Tuning a minibinder against a DUF669 protein

The target is a DUF669 domain-containing protein from Enterocloster. Its site spans several strands, their neighbouring loops and a stretch of helix, mixing polar, charged and aromatic side chains.

Target sequence: MKVDYKNTEPSRIAPGQYEVTVAAFDVVTSTSGNQQVVLDYEIRKDVQQESQGMRIRFDRFTFTDNAAWKINLIAKATGVPDGYDFPSPEWFGKVMMHRSFLATVEERTYNGKTFPNVTRFDPSRQPAAQPELPVDIGGGFINIPDNVQDKGLPFN

Starting binder, 66 residues: DPPDWEEQIAELVGKFRAELERLRRRGEDSPAAKEAVFRRFAAVLRARFGPYGRGAEEFMRSLLRQ

Predicted structure:
């Protein structure tokens, strides 16, 4: 491989629609003291599209009644049925792991830096197995979602 | 990291949804009334967040058709 100085700039994720999978989550506290889940998405490598393998990072979901609409949007887009209960932010993050959807991406600029930002959540148009949903347990039954990298059992 | 405007935008959209529900419960949810609520909240989104509010505005607009 020959060294090429022109190929040293970071790639950008252009505005458009991408087939993505949830690749990581973190539970944090917002500046207002509310719990949030922060998701990273990976642009699927198994779908012919630009920017395969790149991550769209830091998509935040705030756990308040007024902000729940966004949680419901991604839940619906990823095949979580109406009425499903997320007993905690960590449970939401674990359920979202490895789920796939069609993301509409716009650019967002802050402090001179440009970031991709997901503005719409739609069901995937490319076949993907969604992980099985954990069932709500009263202490006797646990369902472990497929393709979860964490080897621990889901807990409340 | 990008600024944490997401929480503020998400909360504002939630308030918009609550206002539409209030109109519906009162029987005051004419298309004109819902449009007026939308325009008020969209103006706040644009004033506070500029382009960051675009996705939320699109979502709010889609709710007018429900």
């Amino acid at each position: 491989m020959k060294v090429d100085y022109k190929n040293t700039e970071p790639s950008r994720i252009a505005p458009g629609q991408y087939e993505v999978t949830v690749a990581a989550f973190d539970v944090v506290t917002s500046t207002s003291g509310n719990q949030q889940v922060v998701l990273d998405y990976e642009i699927r490598k198994d779908v012919q599209q630009e920017s395969q393998g790149m991550r769209i990072r830091f998509d935040r979901f705030t756990f308040t009644d007024n902000a729940a609409w966004k949680i419901n949007l991604i839940a619906k887009a990823t095949g979580v049925p109406d009425g499903y209960d997320f007993p905690s932010p960590e449970w939401f993050g674990k359920v979202m792991m490895h789920r796939s959807f069609l993301a509409t991406v716009e650019e967002r600029t802050y402090n001179g830096k440009t970031f991709p930002n997901v503005t719409r959540f739609d069901p995937s148009r490319q076949p993907a197995a969604q992980p099985e949903l954990p069932v709500d347990i009263g202490g006797g039954f646990i369902n472990i979602p497929d393709n979860v990298q964490d080897k621990g059992l889901p807990f409340n | 990291d990008p600024p944490d405007w997401e929480e503020q935008i998400a909360e504002l959209v939630g308030k918009f949804r609550a206002e539409l529900e209030r109109l519906r419960r009162r029987g005051e949810d004419s298309p004109a009334a819902k449009e007026a609520v939308f325009r008020r909240f969209a103006a706040v989104l644009r004033a506070r967040f500029g382009p960051y509010g675009r996705g939320a505005e699109e979502f709010m607009r889609s709710l007018l058709r429900q």

All structures and outcomes here are model predictions, with no experiment behind them. Each mutant is compared with the parent sequence, the best design up to that point.

Binder Glu7, in the first helix, hydrogen-bonds to target Ser30 and Asn34 and rests against Thr62. Suppose someone swaps in E7D. Is that an upgrade for binding?

Result: Yes, a predicted upgrade, and it is carried forward. Asp7 keeps both bonds and adds target Ser32, through side chain and backbone. The shorter acid may fit this polar patch better, though the whole binder also shifts.

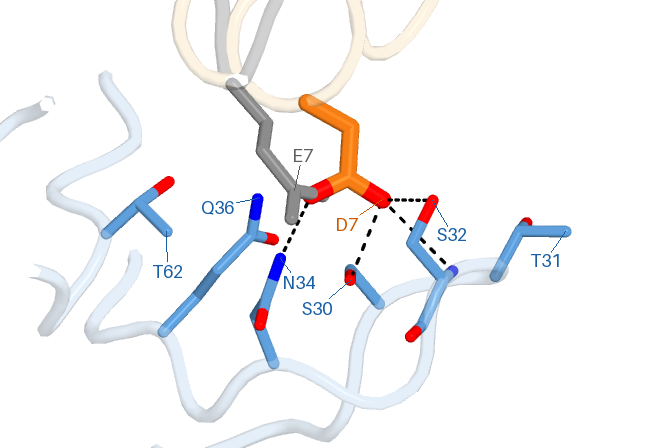
E7D beside target Ser30, Ser32 and Asn34, with the old side chain gray, the new one orange and target residues blue. Dashes in these pictures mark polar contacts in a single prediction; some don't hold up in repeat predictions, and the text doesn't count them.

Binder Pro2, in the opening loop, nestles against target Phe58, Arg108 and Phe115. Gain, loss or no change from P2I?

Result: A predicted loss. The mutant cannot be placed reliably. Proline's rigid ring may hold the loop as isoleucine cannot.

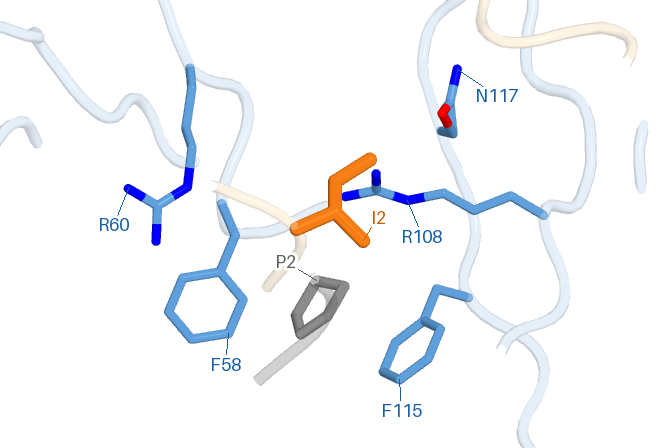
P2I laid onto the parent's pose, near target Phe58, Arg108 and Phe115.

Binder Asp4 bonds to target Gln36 and Arg60, binder Ala10 grazes the target loop around Asn66, and binder Phe59 meets target Trp69. Would swapping the parent sequence for D4N/A10D/F59L improve our hit?

Result: No, a large predicted setback, with no dependable binding arrangement. Losing the Arg60 salt bridge may contribute, but the mutations cannot be judged separately.

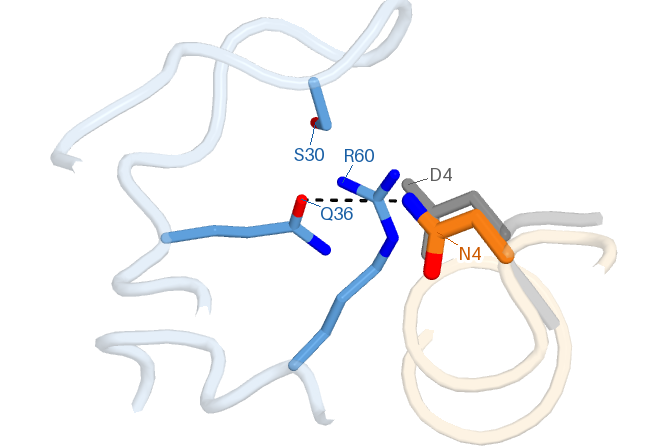
D4N near target Ser30, Gln36 and Arg60.

In the binder's third helix, Tyr52 touches target Arg108 and Asn117, Arg54 pairs with target Glu106, and Gly55 skims target Trp69. What verdict would you give Y52L/R54L/G55D?

Result: Unfavourable; predicted binding falls sharply and the placement becomes uncertain. Removing a ring, removing a salt bridge or putting an acid near tryptophan could each be responsible.

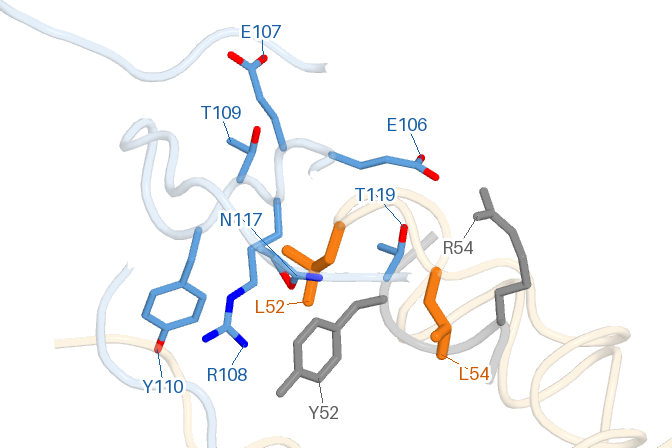
Y52L/R54L laid onto the parent's pose, near target Glu106, Arg108 and Asn117.

Binder Val13, in the first helix, leans on target Asn66. Following V13E, how does the binder compare with the parent sequence?

Result: It is predicted to bind worse, and its contacts are unresolved. A flexible acid probably substitutes poorly for a compact nonpolar group here.

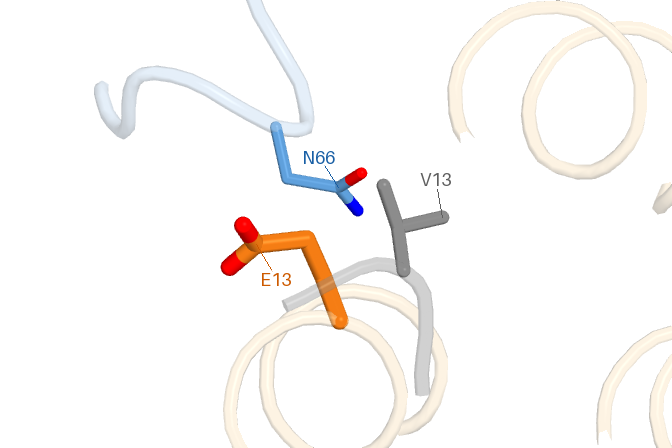
V13E beside target Asn66.

Binder Pro2, Trp5 and Tyr52 all touch target Arg108, among other contacts. Does P2F/W5S/Y52E favour or disfavour binding?

Result: It strongly disfavours predicted binding, leaving no trustworthy pose. Packing around Arg108 may be disrupted, though no single mutation can be blamed.

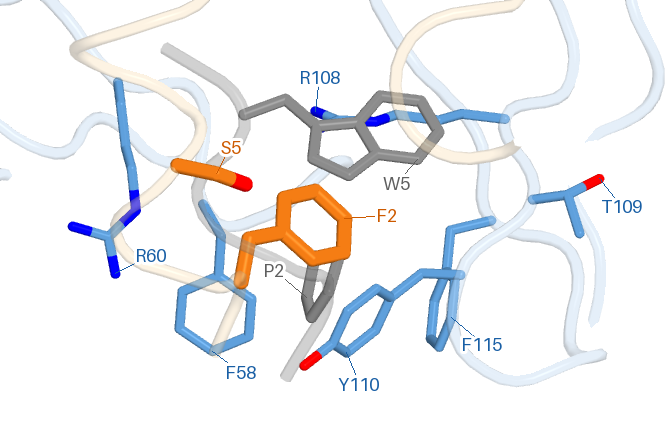
P2F/W5S near target Phe58, Arg108 and Phe115.

Binder Arg17, further along the first helix, hydrogen-bonds to target Asn66 and the Asp65 backbone. Suppose someone swaps in R17E. Is that an upgrade?

Result: No, a large predicted downgrade, without a settled placement. Glutamate cannot donate hydrogen bonds as arginine does, which likely releases this target loop.

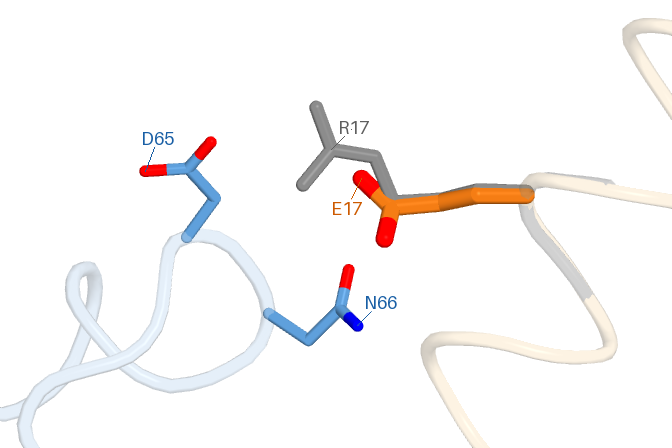
R17E laid onto the parent's pose, beside target Asp65 and Asn66.

Binder Glu6 forms a salt bridge with target Lys70 but lies near the like-charged Asp59. Binder Asp7 holds the polar patch, and binder Arg54 pairs with target Glu106. Gain, loss or no change from E6N/D7E/R54Y?

Result: A large predicted gain. This becomes the parent sequence, undoing E7D. Asn6 hydrogen-bonds to the side chain and backbone of target Thr62, Glu7 bonds to target Ser30, Ser32 and Asn34, and Tyr54 finds no lasting partner. Binder Ile9 also reaches target Trp69. Trading repulsion for hydrogen bonds at position 6 is a plausible cause, but it is not isolated.

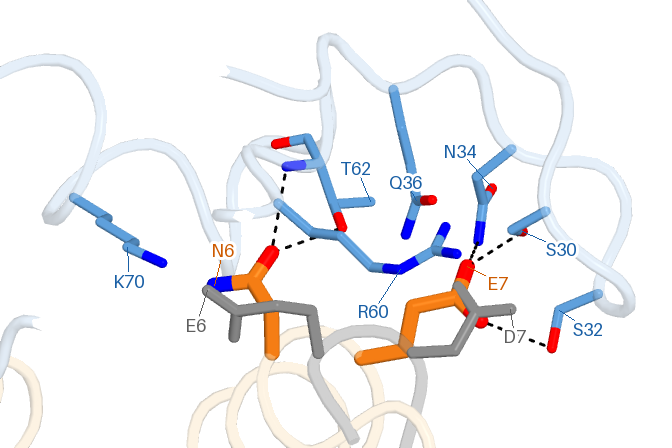
E6N/D7E near target Ser30, Ser32, Asn34, Thr62 and Lys70.

Binder Trp5, early in the first helix, lies against target Arg108. Would swapping the parent sequence for W5D improve our hit?

Result: No, a predicted setback. Asp5 forms a salt bridge with Arg108, but binder Pro3 loses its backbone bond to that arginine. A broad ring seems to suit it better than a charge partner.

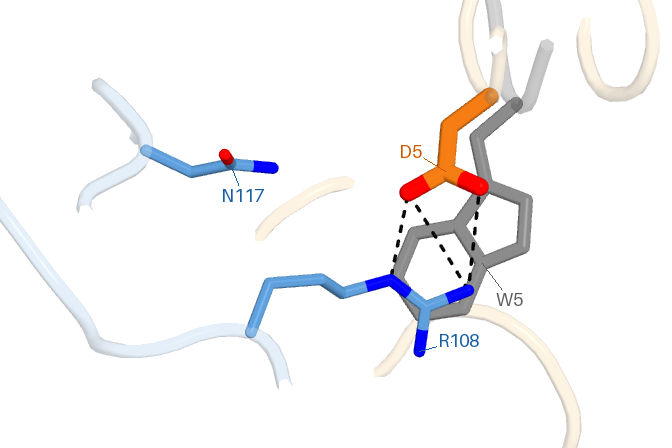
W5D near target Arg108 and Asn117.

Besides that backbone bond, binder Pro3 touches target Tyr110. What verdict would you give P3Y?

Result: Neutral; predicted binding is about flat, and proline stays. Tyr3 keeps both contacts and adds target Phe115. The backbone bond may matter more than the side chain.

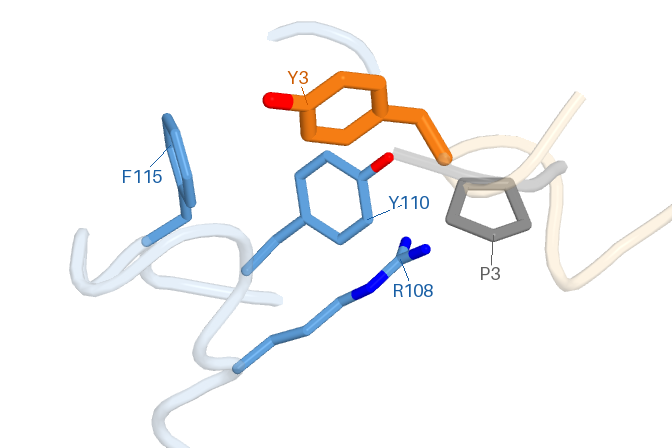
P3Y near target Arg108, Tyr110 and Phe115.

Binder Glu7 hydrogen-bonds to target Ser30, Ser32 and Asn34. Following E7Q, how does the binder compare with the parent sequence?

Result: It is predicted to bind worse. Gln7 still bonds to Ser30 and Asn34 but only rests against Ser32, which bonds to binder Glu11 instead. A carboxylate is probably the better acceptor for these clustered donors.

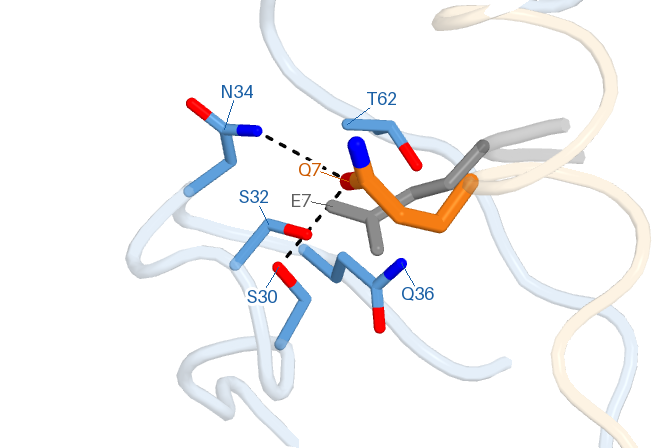
E7Q among target Ser30, Ser32 and Asn34.

Binder Val13 still sits against target Asn66. Does V13A favour or disfavour binding?

Result: It strongly disfavours modelled binding. Ala13 hardly reaches target Asn66 or Trp69, and binder Pro51 loses contact with target Thr119. A methyl group appears too small for the space.

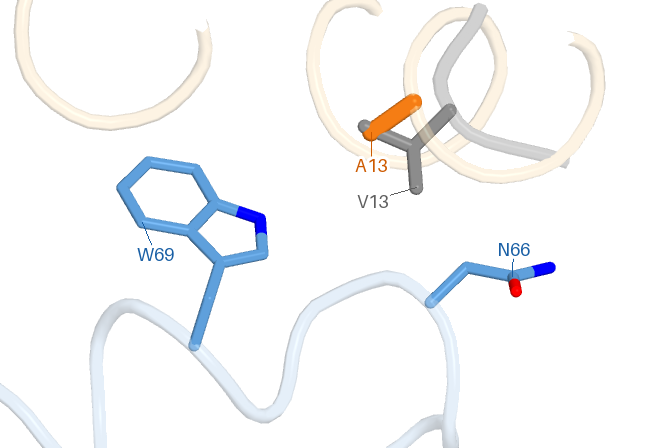
V13A near target Asn66 and Trp69.

Binder Asp1 brushes target Tyr110, binder Pro2 rests on that ring, and binder Asn6 bonds to target Thr62. Suppose someone swaps in D1E/P2I/N6D. Is that an upgrade?

Result: No, a large predicted downgrade. Yet Glu1 gains a backbone bond to target Tyr110, Ile2 adds target Phe115, and Asp6 keeps its bonds while pairing with target Lys70. These contacts do not explain the drop.

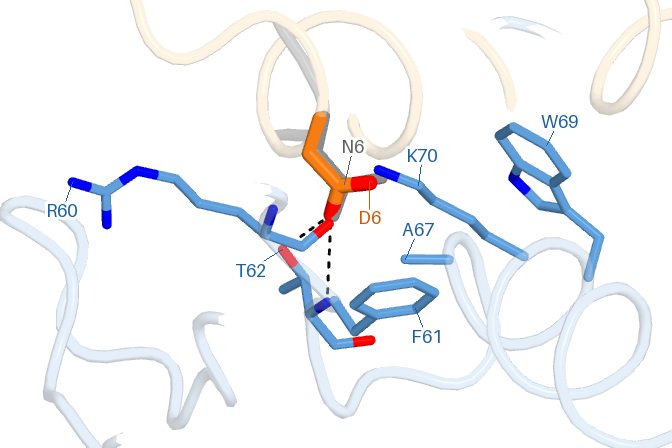
N6D near target Arg60, Thr62 and Lys70.

Binder Val13 presents its branched side chain to target Asn66. Gain, loss or no change from V13I?

Result: A predicted gain, and it joins the parent sequence. Ile13 has the same partner. Since alanine and glutamate both fare worse than valine, a little more nonpolar bulk probably fills the space better.

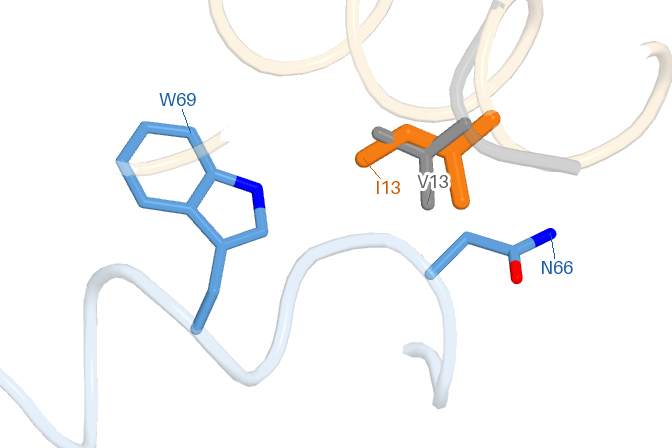
V13I near target Asn66 and Trp69.

Binder Pro2 touches target Tyr110 and Phe115, binder Asn6 bonds to target Thr62, and binder Ile9 meets target Trp69. Would swapping the parent sequence for P2E/N6E/I9A improve our hit?

Result: No, a large predicted setback. Glu2 keeps only Tyr110, Ala9 loses Trp69, and Glu6 trades the Thr62 bonds for a salt bridge to target Lys70, close to the acidic Asp59. Lost packing and repulsion may both contribute.

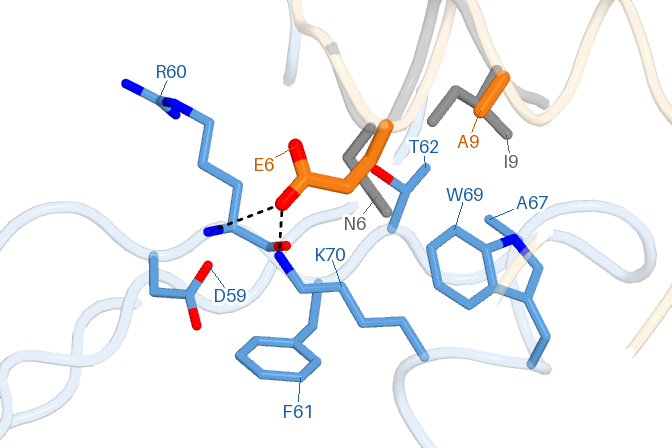
N6E/I9A near target Asp59, Thr62, Trp69 and Lys70.

Binder Asn6 lies against target Arg60 while bonding to Thr62. What verdict would you give N6D alone?

Result: Unfavourable; predicted binding goes down. Asp6 pairs with target Lys70 but here loses the Thr62 bonds. A neutral amide, able to donate as well as accept, seems preferable. Those bonds may not be the whole story, since they survive in D1E/P2I/N6D.

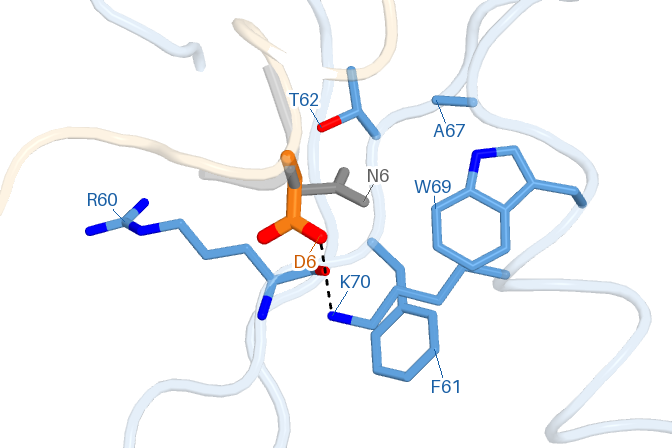
N6D beside target Arg60, Thr62 and Lys70.

Binder Asp4, in the opening loop, hydrogen-bonds to target Gln36 and touches Arg60. Following D4R, how does the binder compare with the parent sequence?

Result: It is predicted to bind far worse. Arg4 bonds to target Ser32, binder Glu7 loses that partner, and binder Pro3 loses its bond to target Arg108. The long, positive side chain may be repelled by Arg60 and unsettle its neighbours.

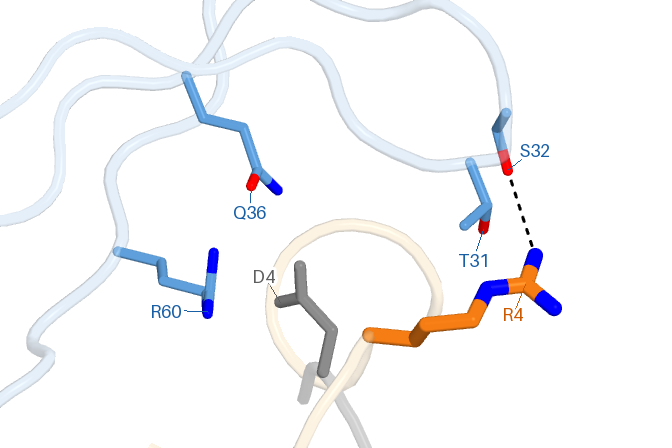
D4R near target Ser32, Gln36 and Arg60.

The best design carries E6N/V13I/R54Y and is predicted to bind far better than the start.

Final sequence: DPPDWNEQIAELIGKFRAELERLRRRGEDSPAAKEAVFRRFAAVLRARFGPYGYGAEEFMRSLLRQ

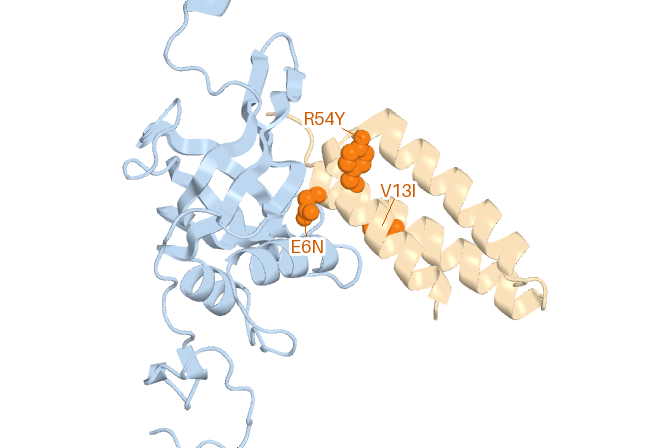
The final complex, target pale blue and binder pale orange, with the E6N/V13I/R54Y side chains as orange spheres.

The predictions favour an interface built on the binder's opening loop and first helix. Its polar contacts call for Asp4 by target Gln36 and Arg60, a neutral amide at position 6 for target Thr62, an acid at position 7 for target Ser30, Ser32 and Asn34, and Arg17 as a donor to target Asn66. For packing, they favour Pro2 by target Tyr110 and Phe115, Trp5 against target Arg108, and isoleucine at position 13 against target Asn66, while position 3 tolerates tyrosine. Binder Ile9 and Phe59 cover target Trp69, and binder Tyr52 meets target Lys70 and Asn117, though these are only mutated alongside others.

The predictions argue against shrinking or charging position 13, reversing the charge at 4 or 17, and giving up the ring at 5 or the amide at 6 for a salt bridge.